Substitutions in a minibinder against Paenibacillus Mini-ribonuclease 3

The starting design was a helical minibinder of 63 residues with no reliably defined position on its target, Mini-ribonuclease 3 from Paenibacillus. All structures and changes in binding described here were computed, not measured.

Target sequence: MNPPEHNDMHGWFPFAPSKPAEQLPPLALAYMGDAIHEVAVRQYLISGKNLRPNHLHRLSTGFVSAGAQARMLQHLEPLLTETEANVIRQGRNAKSGTVPKNASVIDYRYATAWECLLGYLYYKGEQARIEELITQGIQHLEQKS

Starting design: DDRMDFLIALREARVMARVYIGTPEGREVRRVIREAMRKVYSGELSYRQGRNALMKVMRKYSQ

The predicted pose of the binder on its target:
């Protein structure tokens, strides 16, 4: 038994990605990041006082909408490292099969980029960084509401 | 990989529903997501068929 080898987990569960995070497709990273964002928001809302389902639902729209994700990313962009900014660019430029019409395209692309960054940091094992960015993003959204 | 393509389409559709949150368009996209998931995981649809249903509703509200 070698105790130094107990920290081989990739993320929350012992399922290593099939490729290093830098080589995972941006939309696969966003697929993971979608779940990470949802967990974070739900955990935040359940930490509140009023847990009635209709209340949680009303609050959630201000954090899970594509516009909310875009506003989080725009606020956080100056705080990103060069590597993180590159991941954001890859996610923003990822080719989707369809995109929404009109001005909503910007929100859609920024939301995808945000989720891509979360997925990237998750597979890099950067849990403290995920917590820092999500906390600041939620605080920003709360100040604007 | 048909399964991964379906899962990616699910995420894309979820983001689109969140773009249109609180609107009839967003509600329709969410309904199609729920039905596609149910039908694919029950075996009624293949992964490719589920992806096609998702793409169809997304194209309705895309460029």
């Amino acid at each position: 038994m070698n105790p130094p080898e107990h920290n081989d987990m990739h993320g929350w569960f012992p399922f290593a990605p099939s490729k290093p995070a830098e080589q995972l497709p941006p939309l696969a990273l966003a697929y993971m990041g979608d779940a990470i964002h949802e967990v974070a928001v739900r955990q935040y809302l359940i930490s509140g006082k009023n847990l009635r389902p209709n209340h949680l639902h009303r609050l959630s729209t201000g954090f899970v909408s594509a516009g909310a994700q875009a506003r989080m990313l725009q606020h956080l962009e100056p705080l990103l490292t060069e590597t993180e900014a590159n991941v954001i660019r890859q996610g923003r430029n990822a080719k989707s099969g369809t995109v929404p019409k009109n001005a909503s395209v910007i929100d859609y692309r920024y939301a995808t980029a945000w989720e891509c960054l979360l997925g990237y940091l998750y597979y890099k094992g950067e849990q403290a960084r995920i917590e820092e960015l999500i906390t600041q993003g939620i605080q920003h959204l709360e100040q604007k509401s | 990989d048909d399964r991964m393509d379906f899962l990616i389409a699910l995420r894309e559709a979820r983001v689109m529903a969140r773009v249109y949150i609180g609107t009839p368009e967003g509600r329709e996209v969410r309904r199609v997501i729920r039905e596609a998931m149910r039908k694919v995981y029950s075996g009624e649809l293949s992964y490719r068929q589920g992806r096609n249903a998702l793409m169809k509703v997304m194209r309705k509200y895309s460029q």

Each round altered the parent sequence, the best design up to that point. Substituted residues belong to the binder, and the partners they touch belong to the target.

1. The substitution p.Arg18Tyr replaced a first-helix arginine that had no assignable contacts. The variant was a poorer predicted binder. Its placement remained uncertain, so the structure offered no explanation.

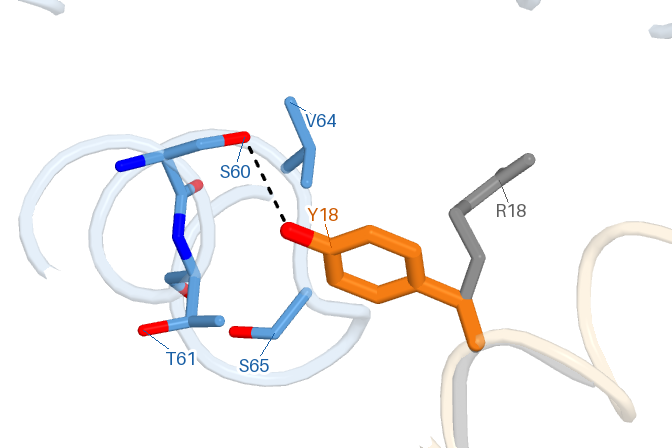
Binder p.Arg18Tyr near target Ser60, Thr61, Val64 and Ser65, with the old binder overlaid on the new pose (old side chain gray, new orange, target residues blue). Throughout, dashed lines are the polar contacts of just the one model drawn; the description keeps to bonds found in a majority of the models.

2. At the same arginine, still without known partners, p.Arg18His introduced a shorter, mostly neutral side chain. This was expected to reduce affinity. No dependable pose emerged, although both losses would fit a need for arginine's charge or reach.

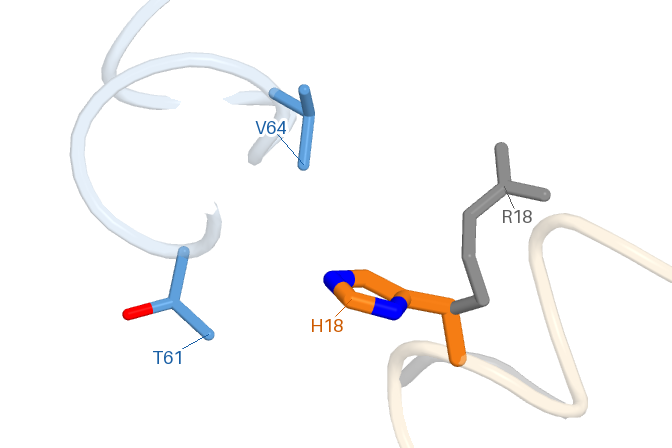
Binder p.Arg18His near target Thr61 and Val64, with the old binder overlaid on the new pose.

3. In the loop after the first helix, p.Ile21Met exchanged a branched hydrophobic residue, its contacts undefined, for a flexible one. Predicted binding hardly moved. The pose stayed unresolved, and isoleucine was retained.

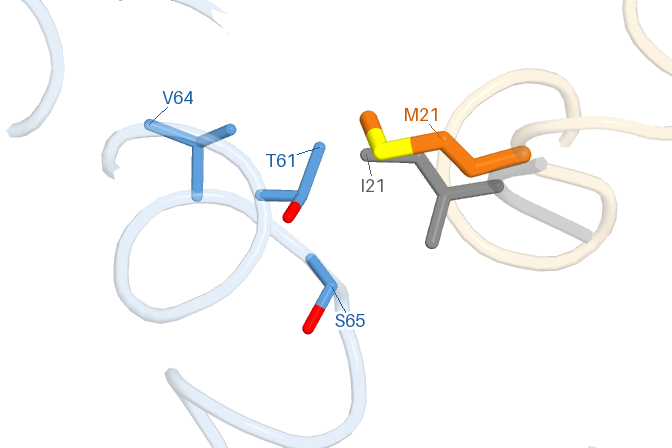
Binder p.Ile21Met near target Thr61, Val64 and Ser65.

4. This round paired p.Ile8Phe in the first helix with p.Lys60Asp in the third, neither position having established contacts. The result was a poorer predicted binder. With the pose still unsettled, the added bulk and the charge reversal could not be judged separately.

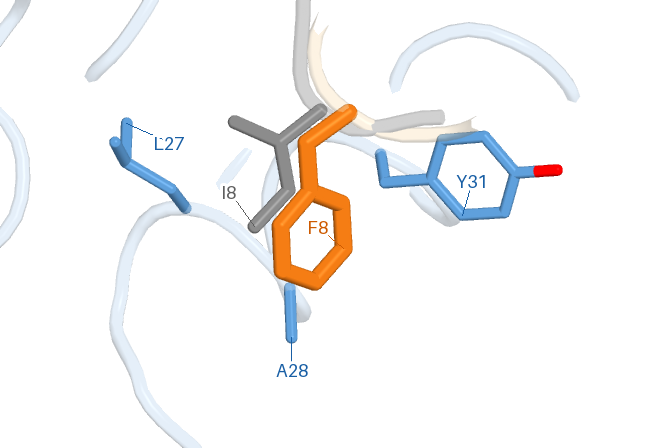
Binder p.Ile8Phe near target Leu27, Ala28 and Tyr31.

5. Two charged first-helix residues without defined partners were shortened by p.Arg11Ser and p.Glu12Asp. Expected affinity fell. Again there was no trustworthy pose; both replacements favor helices less than the originals, which may have contributed.

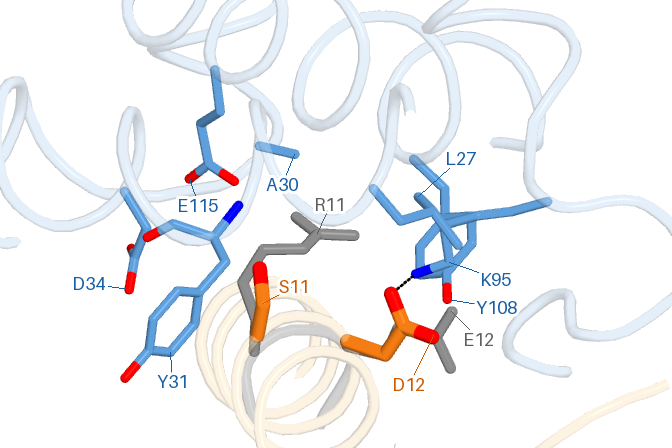
Binder p.Arg11Ser and p.Glu12Asp near target Leu27, Ala30, Tyr31, Asp34, Lys95, Tyr108 and Glu115.

6. Late in the first helix, p.Val19Glu replaced a valine whose contacts were unknown. This gave a better predicted binder, which became the parent sequence. A defined pose appeared, with Glu19 lying against Ser65, Pro100 and Ala103, hydrogen bonding to the Ala66 backbone, and bonding through its own backbone to Asn102. The longer, polar side chain probably supplied an anchor that valine could not.

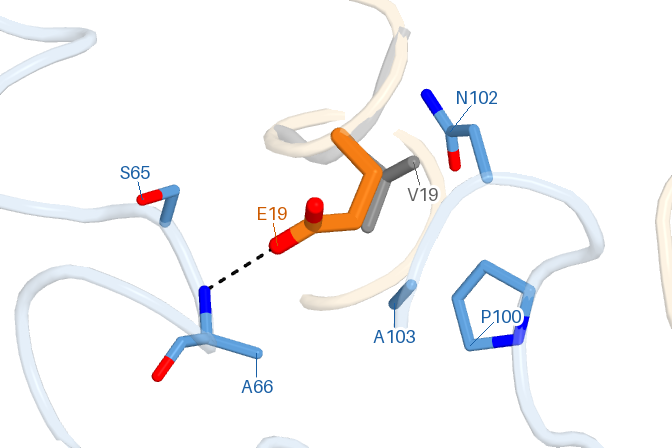
Binder p.Val19Glu near target Ser65, Ala66, Pro100, Asn102 and Ala103, with the old binder overlaid on the new pose.

7. The substitution p.Ile21Asp changed the loop residue that now rested on His57 and Thr61. It was expected to enhance affinity and was kept. Asp21 gave up Thr61 but both touched and hydrogen bonded to His57, suggesting that this helical patch preferred a polar partner.

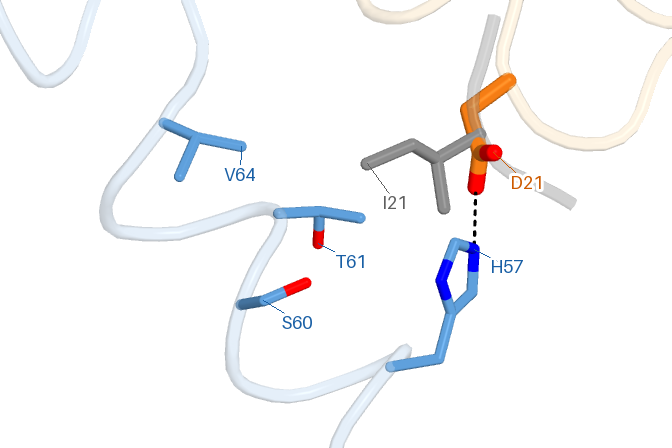
Binder p.Ile21Asp near target His57, Ser60, Thr61 and Val64.

8. At the end of the first helix, p.Tyr20Phe removed the hydroxyl from a ring that leaned on Asn102. The variant, a better predicted binder, was carried forward. Phe20 kept that contact, while the binder's Asp21 lost its packing against His57. The contacts did not explain the gain.

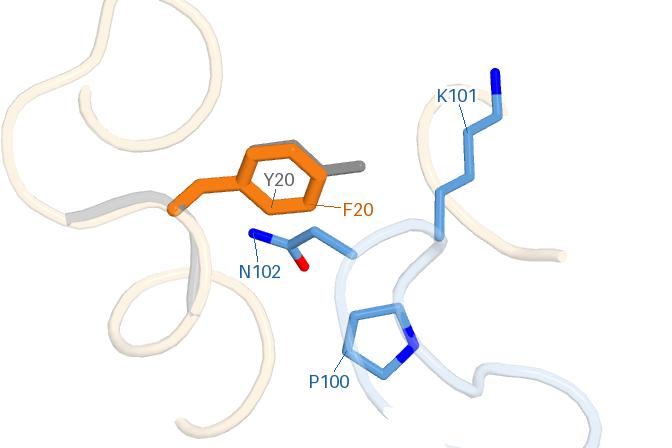
Binder p.Tyr20Phe near target Pro100, Lys101 and Asn102.

9. In the binder's C-terminal tail, p.Ser62His enlarged a serine that sat against Thr98. Predicted affinity declined. Histidine touched the same residue and found no new partner, so its bulk may have been awkward beside the target's loop.

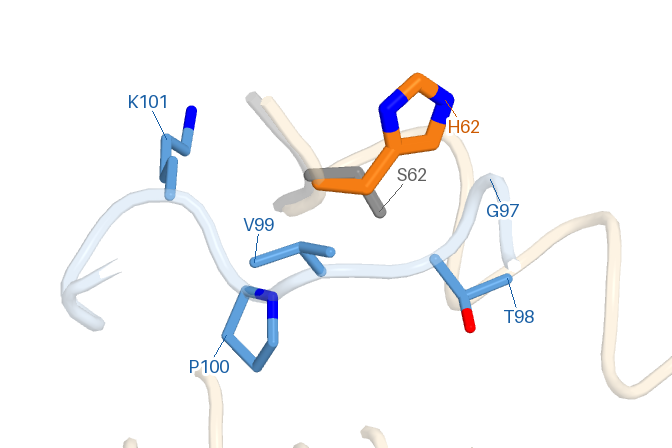
Binder p.Ser62His near target Gly97, Thr98, Val99, Pro100 and Lys101.

10. Next came p.Arg11Tyr with p.Glu12Leu in the first helix. Arg11 had touched Ala30, Tyr31, Asp34 and Thr112, with a hydrogen bond to Thr112 and a salt bridge to Glu115; Glu12 had hydrogen bonded to Ser96 and Thr98. The pair was expected to enhance affinity and entered the parent sequence. Tyr11 lay against Ala30, Tyr31, Asp34 and Glu115, hydrogen bonding to the last, while Leu12 rested on Ser96. Elsewhere, the binder's Arg18 gained a salt bridge to Glu38 and its Phe20 reached Pro100, though its Met4 left Ala28 and its Glu19 left Ala103. Better packing plausibly outweighed the lost polar bonds, but neither substitution could be credited alone.

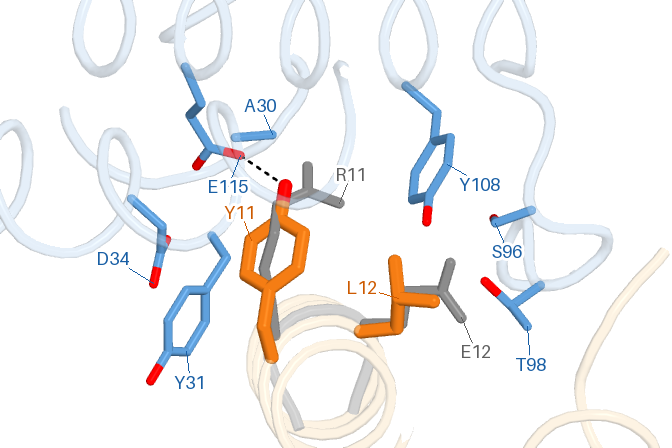
Binder p.Arg11Tyr and p.Glu12Leu near target Ala30, Tyr31, Asp34, Ser96, Thr98, Tyr108 and Glu115.

11. The tail serine touching Thr98 was changed by p.Ser62Met. A poorer predicted binder resulted. Met62 kept the contact, but the binder's Met55 came away from Thr98, and its Gln63 from Val99 and Val105. As with histidine, a larger side chain seemed to fit this spot badly.

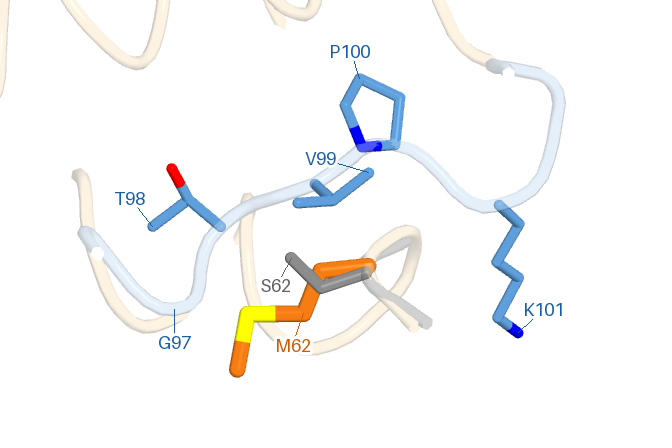
Binder p.Ser62Met near target Gly97, Thr98, Val99, Pro100 and Lys101.

12. Together, p.Tyr11Gln and p.Leu12Gln replaced the ring contacting Ala30, Tyr31, Asp34 and Glu115 and the leucine on Ser96. They were expected to reduce affinity sharply. Gln11 held only Tyr31 and Asp34, and Gln12 merely grazed Leu27, Ser96, Thr98 and Tyr108. Flexible amides probably filled this surface poorly, though their separate effects were unresolved.

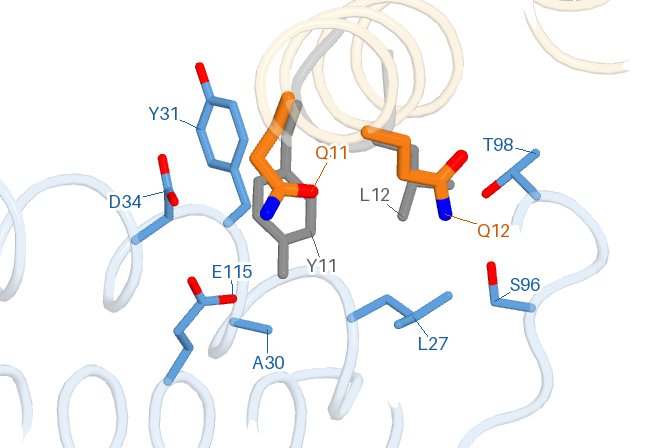
Binder p.Tyr11Gln and p.Leu12Gln near target Leu27, Ala30, Tyr31, Asp34, Ser96, Thr98 and Glu115.

13. In the third helix, p.Gln49Glu put a charge on a residue with no persistent target contact. Predicted binding was essentially unchanged, and the parent sequence stood. Glu49 was equally uninvolved, as would be expected away from the interface.

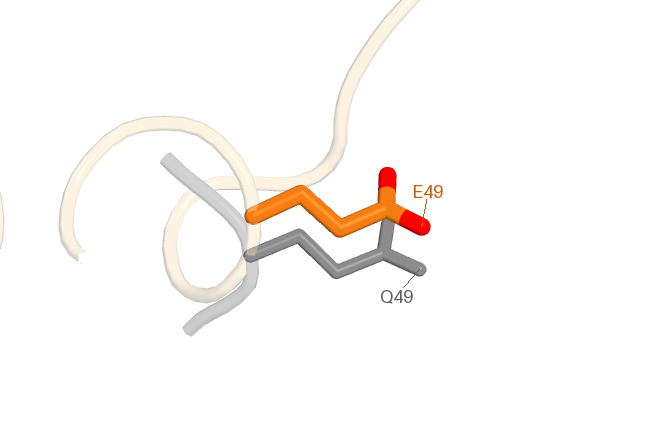
Binder p.Gln49Glu, with no target residue close enough to be drawn.

14. At the end of that helix, p.Tyr61Arg replaced a residue whose backbone hydrogen bonded to the backbone of Lys101. The variant was a poorer predicted binder. The bond survived, leaving no clear cause, although a positive charge near the target's lysine may have been unfavorable.

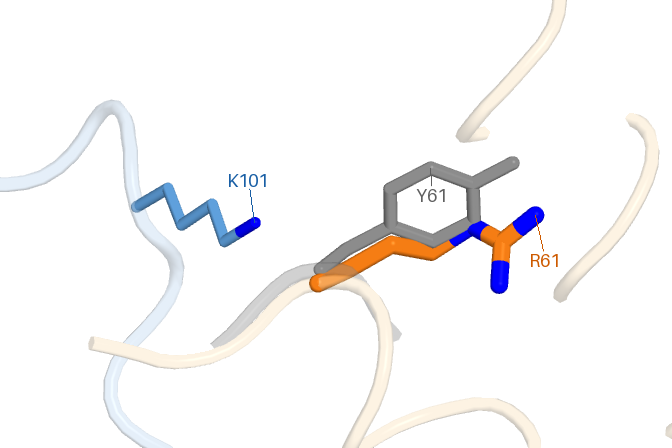
Binder p.Tyr61Arg near target Lys101.

15. Midway along the first helix, p.Val15Arg lengthened a residue that had touched only Tyr108. It was expected to enhance affinity and was adopted. Arg15 lay along Tyr108 and Thr112, hydrogen bonded to Thr112 and the Tyr108 backbone, and formed a salt bridge with Glu115. It apparently restored a positive partner to the acidic site once served by the binder's Arg11.

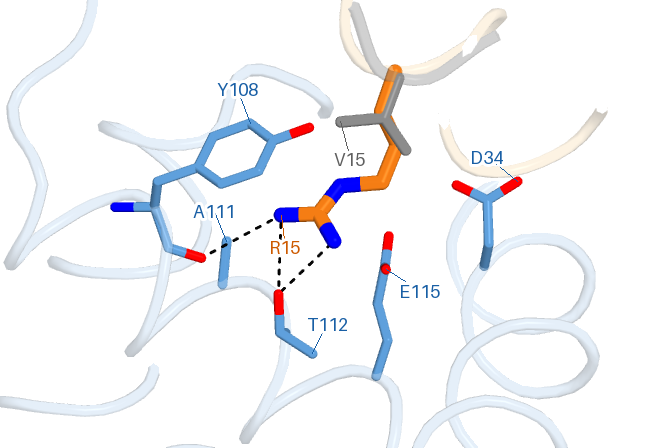
Binder p.Val15Arg near target Asp34, Tyr108, Ala111, Thr112 and Glu115.

16. With p.Tyr11Phe, the ring that lay on Ala30, Tyr31, Asp34 and Glu115 lost the hydroxyl bonded to Glu115. Expected affinity dropped. Phe11 kept all four packing partners but not the hydrogen bond, implying that the hydroxyl mattered. The binder's Arg15 also shifted, losing its packing on Thr112 and bonding to the side chain of Tyr108 instead of its backbone.

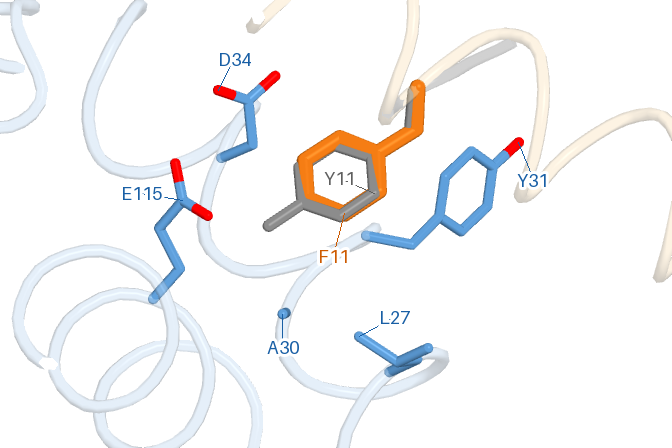
Binder p.Tyr11Phe near target Leu27, Ala30, Tyr31, Asp34 and Glu115.

17. The substitution p.Glu19Gln neutralized the residue that touched Ala66 and Pro100 and hydrogen bonded to Ala66 and Asn102. The variant was a comparable predicted binder, so glutamate stayed. Gln19 left Ala66, lay against Pro100, Asn102 and Ala103, and added a bond to the Asn102 backbone, while the binder's Arg18 lost its bridge to Glu38. Reach and hydrogen bonding seemed more important here than charge.

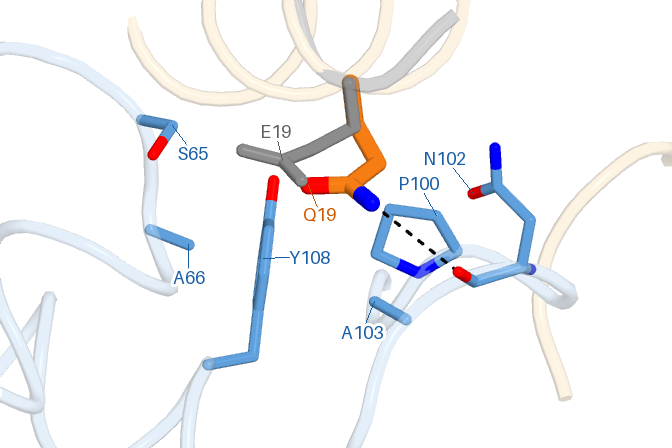
Binder p.Glu19Gln near target Ser65, Ala66, Pro100, Asn102, Ala103 and Tyr108.

18. In p.Tyr11Val, a small branched residue replaced the tyrosine spanning Ala30, Tyr31, Asp34 and Glu115. This made a much poorer predicted binder. Val11 reached only Tyr31 and Asp34, and the binder's Gln63 lost Val105. Since phenylalanine had cost less, the ring probably contributed beyond its hydroxyl.

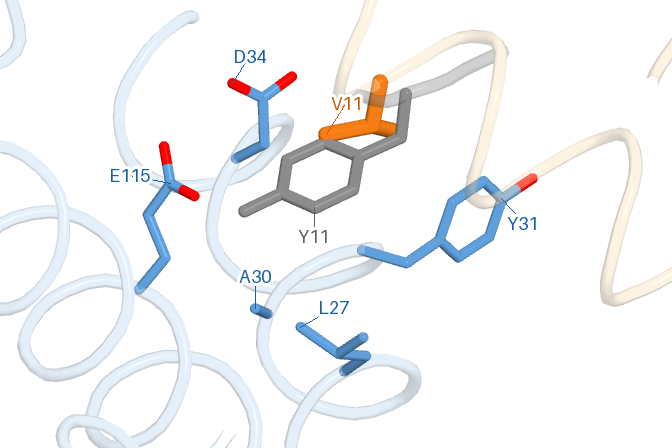
Binder p.Tyr11Val near target Leu27, Ala30, Tyr31, Asp34 and Glu115.

The best design overall came from round 15 and carried p.Arg11Tyr, p.Glu12Leu, p.Val15Arg, p.Val19Glu, p.Tyr20Phe and p.Ile21Asp. It was a far better predicted binder than the starting design, with a confidently modelled interface.

Final design: DDRMDFLIALYLARRMAREFDGTPEGREVRRVIREAMRKVYSGELSYRQGRNALMKVMRKYSQ

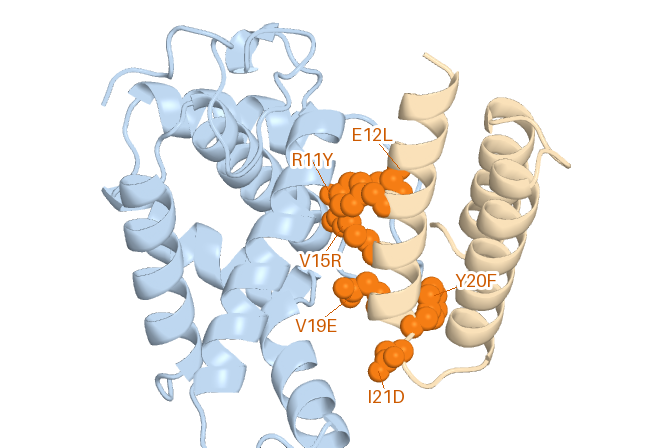
The final complex, with the target pale blue, the binder pale orange and side chains differing from the start as orange spheres.

The predictions favored an interface carried mainly by the binder's first helix. Position 11 called for tyrosine, its ring on Ala30 and Tyr31 and its hydroxyl bonded to Glu115. Arginines at 15 and 18 matched the target's acidic residues, the first engaging Glu115 and the second Asp34 and Glu38. Hydrophobic side chains surrounded this center: the binder's Leu7 and Ile8 on Tyr31, its Leu12 on Ser96, and its Met16 and Phe20 on Pro100. Position 19 suited glutamate or glutamine, able to bond to the target's backbone, and position 21 suited aspartate facing His57. The binder's C-terminal residues held the target's loop from Thr98 to Lys101, with several backbone hydrogen bonds, and serine was preferred at 62.

The predictions argued against losing the ring or hydroxyl at binder position 11, glutamines at 11 and 12 together, bulk at 62 and arginine at 61. Replacing the binder's Arg18 was also disfavored, although that was tested only before the pose was defined.